Client: How can a binder satisfy both the exposed backbone of a strand and a spread of greasy helical surface edged with charges? That is the problem posed by this virion morphogenesis protein from Gammaproteobacteria.

The target sequence is: MSGALIELDRADWARFQRILDRLIDAKPRDLLEQLVGGVEGQTRERIAHTKESPTGGPWPQWSGRYARTRHRGQALLQSEGDLVDSITGEVESDRAEVGSNLVYAATHQFGDADRNIPARPYLGLSAENVDALESLTEHWAEALIHGS

The starting minibinder is: MRRRRNRVSIEIYVEKFLLRQLHKIFKRQFRRLRRAVRKYGDEELEELVDEMEEEFEERYSEAMERAERRMRRRR

Consultant: The binder pairs a strand with target Ala96, Val98 and Ser100, and lays two helices against the target's helices. All structures and outcomes here are computed predictions, not measurements. Each mutant is compared with the parent, the best design so far.

Client: What does V8L do in the binder's strand?

Consultant: Predicted affinity is about unchanged. Leucine keeps the backbone hydrogen bond to target Ser100 and the packing on Ala105, Gln109, Phe110 and Leu123, though not Ala106. The parent stays.

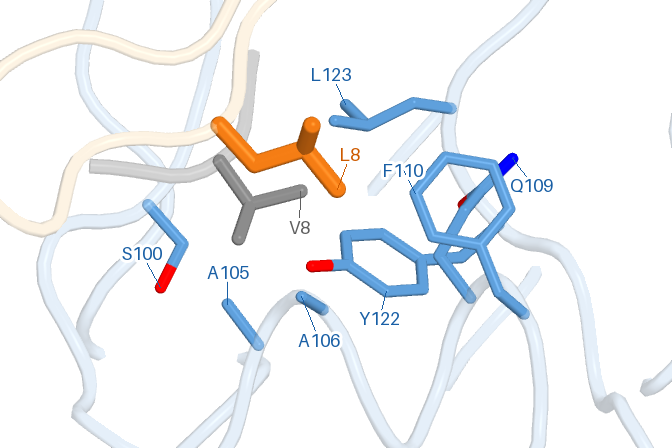
V8L beside target Ser100, Phe110 and Leu123, with the old side chain gray, the new orange and target residues blue. Here and below, any dashes link polar atoms that lie close in one sampled model; only those that persist from model to model count as bonds in the text.

Client: And F26N, in the first helix?

Consultant: It scores level with the parent and is not kept. Asparagine still touches target Phe16 but leaves Leu20 and Leu23. Binder Leu22 and Leu18 pick those up, which may compensate.

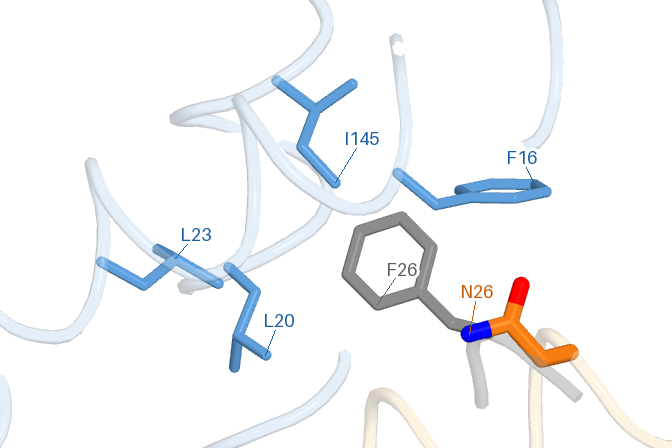
F26N with target Phe16, Leu20 and Leu23.

Client: What about S9L/L22W?

Consultant: The predicted effect is neutral, so neither stays. In the strand, Leu9 rests on target Glu97 without serine's hydrogen bond, while Trp22 in the first helix still meets target Leu23.

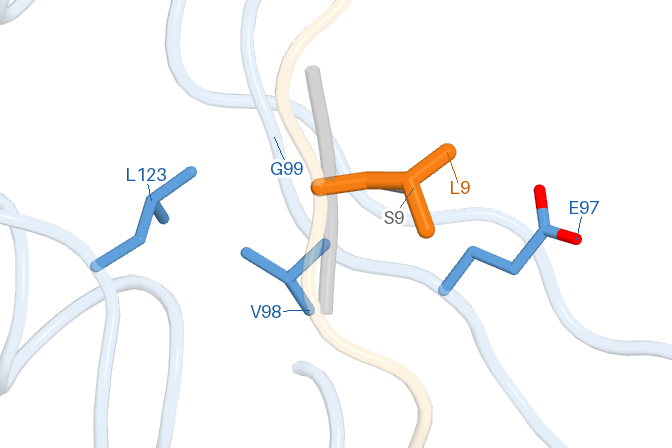
S9L beside target Glu97, Val98 and Gly99.

Client: How does V8D/F26W fare?

Consultant: It scores below the parent. No reliable pose emerges, so contacts cannot explain it. Burying aspartate's charge near target Phe110 and Leu123 is plausibly costly, but the tryptophan could also contribute.

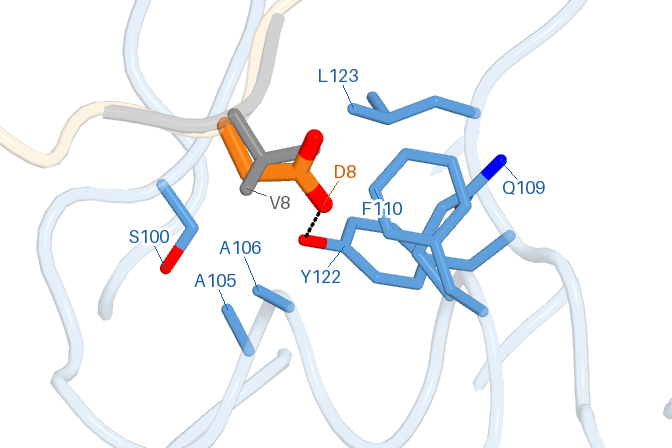
V8D with target Ala105, Phe110 and Leu123.

Client: What happens with L22Y/I25Y?

Consultant: Predicted affinity holds steady, and the parent stands. Tyr22 keeps the contact with target Leu23 and hydrogen-bonds to its backbone. One helical turn along, binder position 25 trades target Glu138 for Ile145.

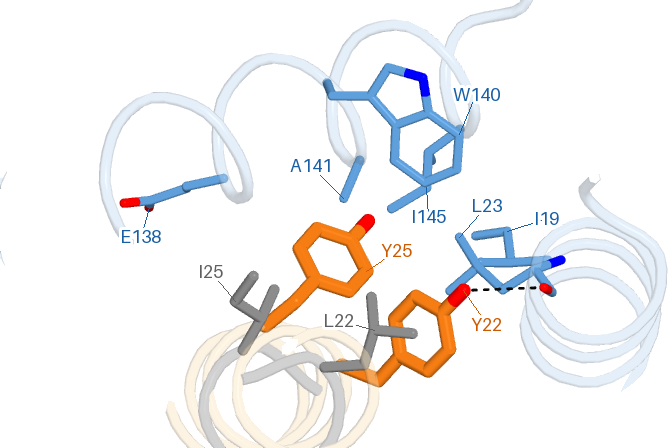
L22Y/I25Y near target Leu23, Glu138 and Ile145.

Client: And R7K/E15Q?

Consultant: The mutant scores about the same and is set aside. Lys7 loses arginine's salt bridge to target Glu97 and hydrogen bonds to Thr88 and Asn101, but pairs its backbone with Ser100, perhaps offsetting that. Binder position 15 only grazes the target either way.

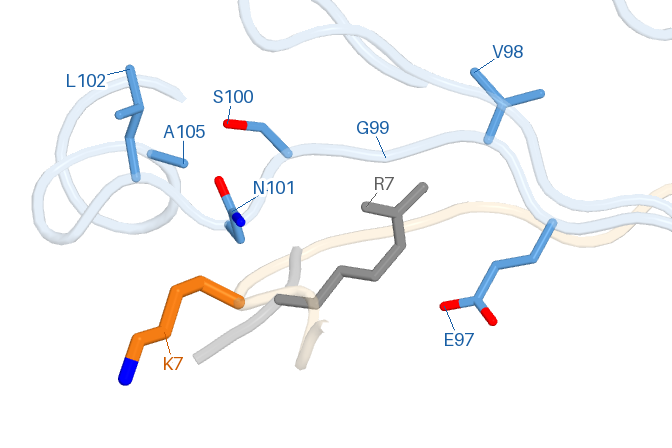
R7K beside target Glu97, Ser100 and Asn101.

Client: What of R66K, in the second helix?

Consultant: The modelled interface is no better or worse, so arginine stays. Neither side chain makes a lasting target contact in this parent.

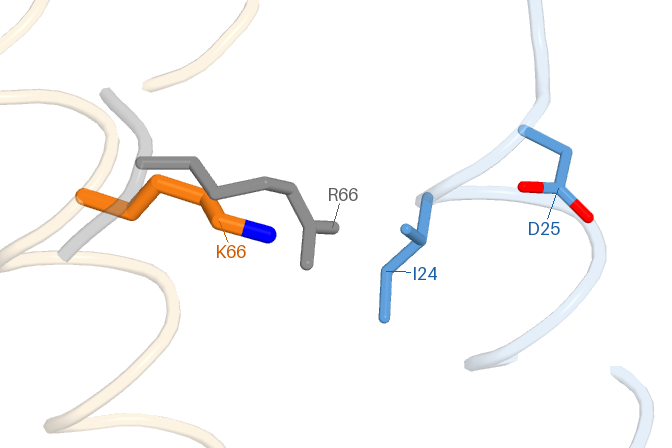
R66K with target Ile24 and Asp25.

Client: What does I10Q/Q21A do?

Consultant: Predicted affinity rises, and this becomes the parent. Gln10 keeps the strand pairing with target Val98 and packing on Leu123 and Gly124, but leaves Leu125. In the first helix, Ala21 sits against target Thr137 and Glu138, where glutamine met Glu134 and Thr137. These contacts offer no clear reason for the gain, and neither edit can be credited alone.

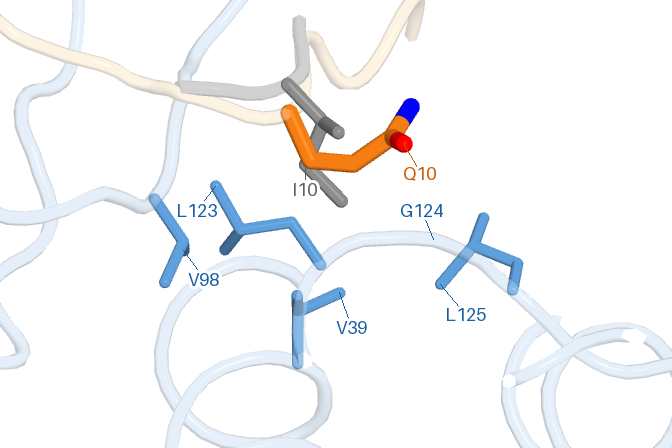
I10Q among target Val98, Leu123, Gly124 and Leu125.

Client: And Q29D?

Consultant: The modelled interface improves, so the edit carries forward. Glutamine, in the first helix, only brushes target Arg15, whereas aspartate hydrogen-bonds to target His146. A carboxylate is a good acceptor for histidine, which may explain the gain, although binder Glu15 also acquires a salt bridge to target Lys27.

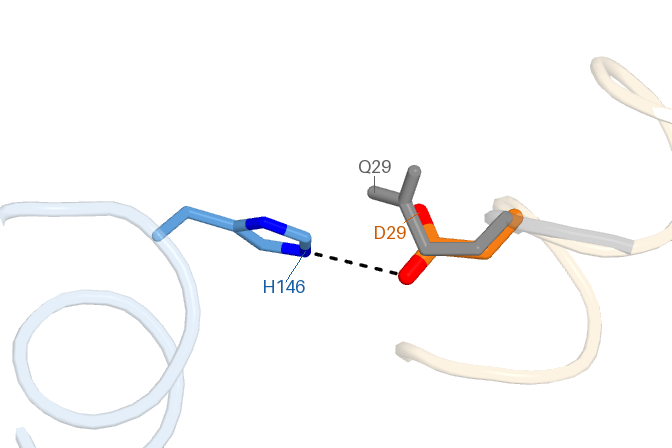
Q29D beside target His146, with the old binder laid onto the new pose.

Client: How about R7W/L22Q?

Consultant: Predicted affinity falls sharply. Trp7 lies along the target strand but forfeits salt bridges to Glu90 and Glu97. Gln22 exchanges packing on target Leu23 and Ile24 for a hydrogen bond to the Leu23 backbone. Either loss could matter.

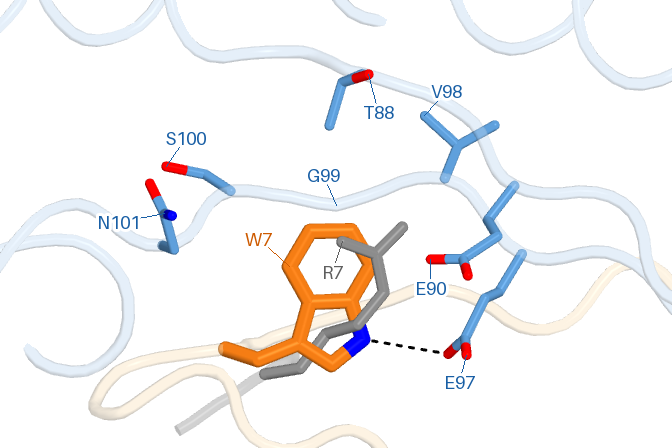
R7W with target Thr88, Glu90, Glu97 and Asn101.

Client: And L22Q/Y60F?

Consultant: This is expected to be a far weaker binder. Gln22 touches target Leu23 but again loses Ile24, while binder position 60, in the second helix, has no stable contact either way. Both steep drops share L22Q, and tryptophan and tyrosine are tolerated in earlier mutants, suggesting that position 22 needs nonpolar bulk. Still, L22Q is never tested alone.

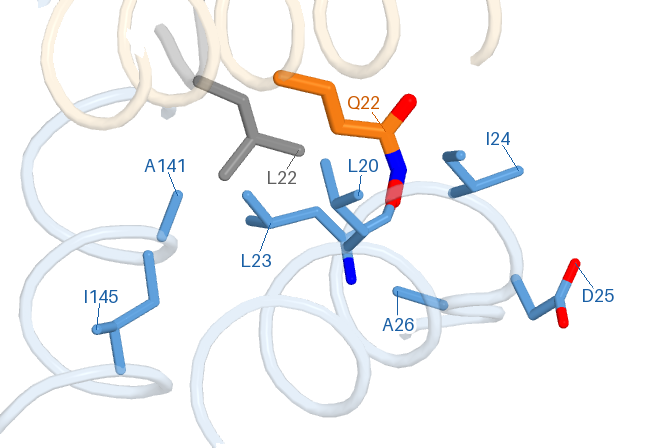
L22Q near target Leu20, Leu23 and Ile24.

Client: What comes of R3Q/E15K?

Consultant: There is little predicted effect, and neither is kept. Lys15 replaces the salt bridge to target Lys27 with hydrogen bonds to the backbone of Ile24 and Ala26, possibly an even trade. Binder Gln3 skims target Ala106 and Phe110, where arginine has no regular partner.

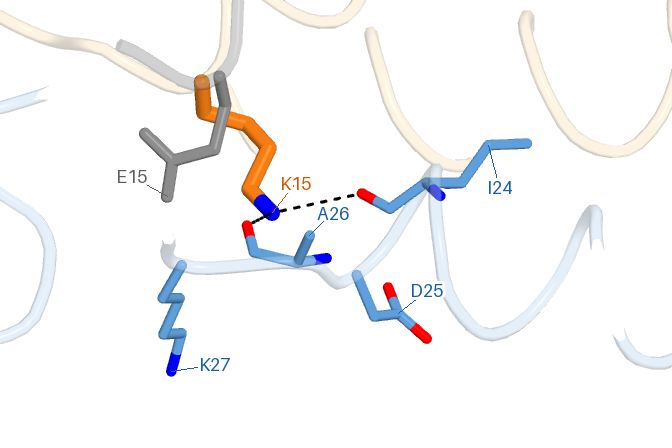
E15K with target Ile24, Ala26 and Lys27.

Client: What about V8L/L45M?

Consultant: It scores above the parent and replaces it. Binder Leu8 keeps most of valine's contacts. In the second helix, Met45 retains target Ile6 and also reaches the target's own Leu8, while binder Leu33 and Tyr40 gain packing on that loop. Since V8L alone is neutral in the starting design, the longer, flexible methionine is the likelier cause, though the parents differ.

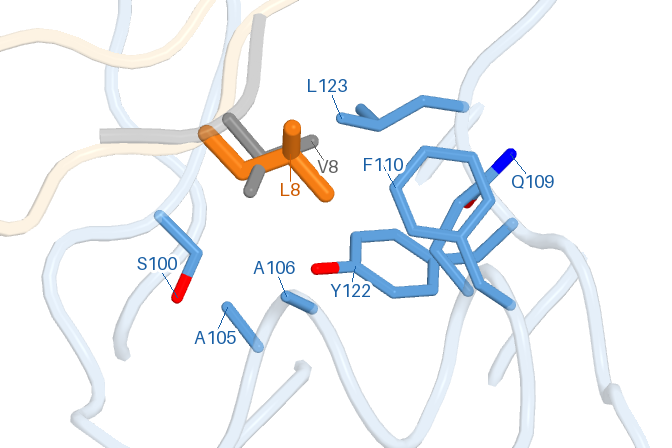
V8L among target Ala105, Gln109, Phe110 and Leu123.

Client: And R66Y?

Consultant: The modelled interface deteriorates greatly. In this parent, binder Arg66 forms a salt bridge with target Asp25, and tyrosine finds no steady partner. Losing the positive charge probably hurts, which is compatible with lysine being tolerated earlier. Binder Glu11 also loses its bridge to target Arg95.

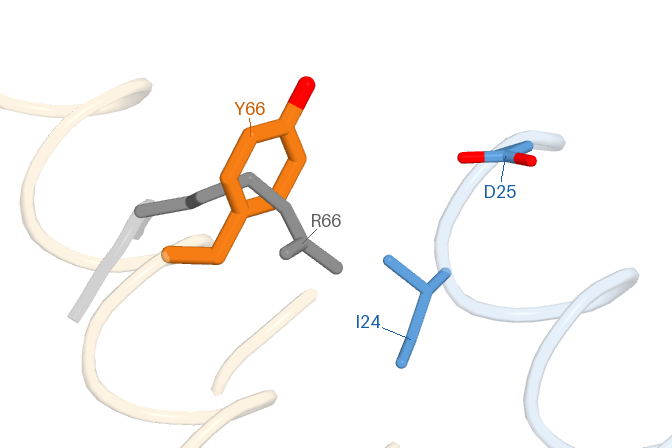
R66Y beside target Ile24 and Asp25.

Client: How does L33M/Y60F do?

Consultant: The predicted effect is negative. In the first helix, Met33 scarcely reaches target Leu8, against which leucine packs, and Phe60 loses tyrosine's faint touch on target Ile24. Y60F appears in another losing mutant, so methionine cannot take all the blame.

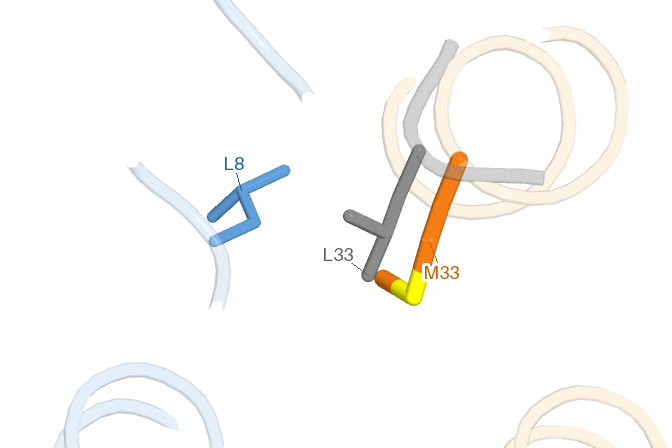
L33M beside target Leu8.

Client: What does F56I do?

Consultant: It scores far below the parent. Binder Phe56, in the second helix, rests on target Leu20, whereas isoleucine meets Trp13 instead. Binder Leu18 and Phe26 also lose contacts, so the smaller, branched side chain may alter how both helices sit.

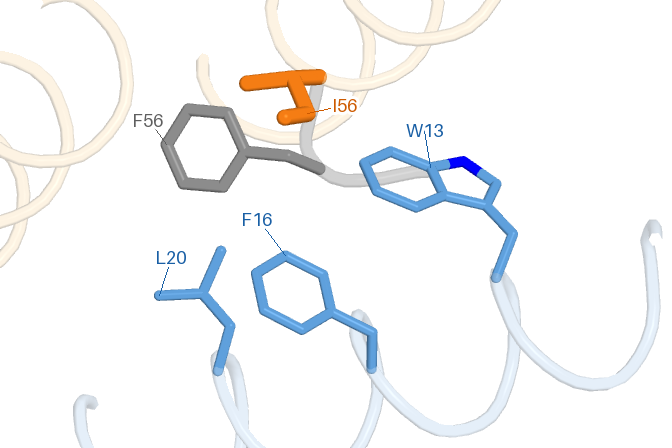
F56I with target Trp13, Phe16 and Leu20.

Client: And F17M?

Consultant: Predicted affinity hardly moves, and phenylalanine stays. In the first helix, Met17 keeps target Leu133 and Glu134 and swaps Thr137 for Leu35, so a flexible nonpolar chain seems able to replace this ring.

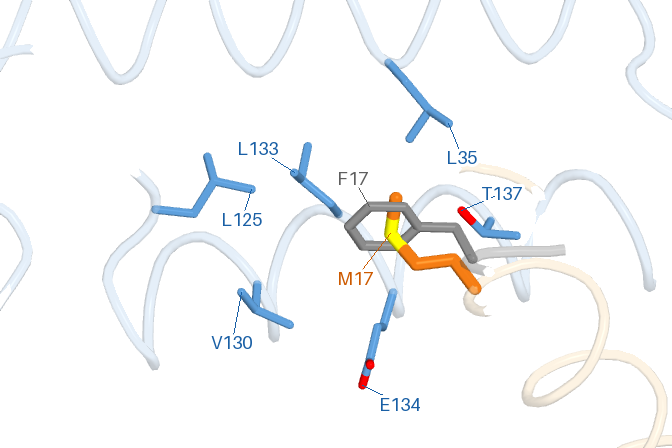
F17M among target Leu35, Leu133, Glu134 and Thr137.

Client: Which design is best overall?

Consultant: The one carrying V8L/I10Q/Q21A/Q29D/L45M, which is expected to be a far stronger binder than the start and has a confidently modelled interface.

Its sequence is: MRRRRNRLSQEIYVEKFLLRALHKIFKRDFRRLRRAVRKYGDEEMEELVDEMEEEFEERYSEAMERAERRMRRRR

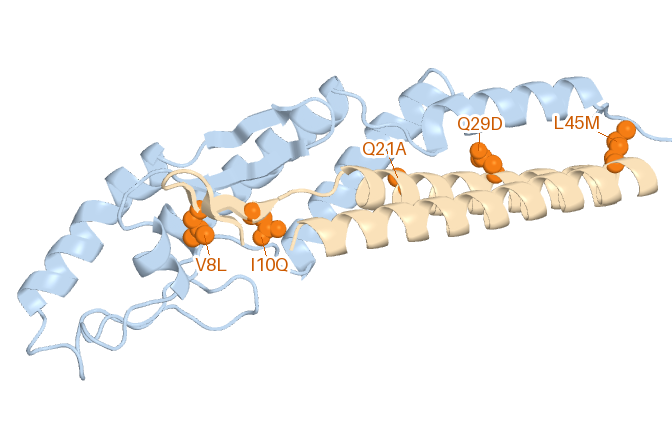
The final complex, with the target pale blue, the binder pale orange and side chains that differ from the start as orange spheres.

Client: So what does this target want from a binder?

Consultant: The predictions favor a strand whose positions 8, 10 and 12 pair with target Ser100, Val98 and Ala96, with valine or leucine at 8. On the binder's helices, they favor nonpolar side chains at 17 and 22, phenylalanine at 56 against target Leu20, and probably Leu33 and Met45 against the target's N-terminal loop. Binder Gln10 and Ala21 are favored as a pair.

Around that core, the preferred design matches polar partners: binder Asp29 with target His146, binder Arg66 with target Asp25, and binder Arg7 with target Glu90 and Glu97. The predictions argue most clearly against isoleucine at 56 and tyrosine at 66. Aspartate at 8, glutamine at 22, tryptophan at 7 and phenylalanine at 60 also look best avoided, though that evidence comes only from combined edits.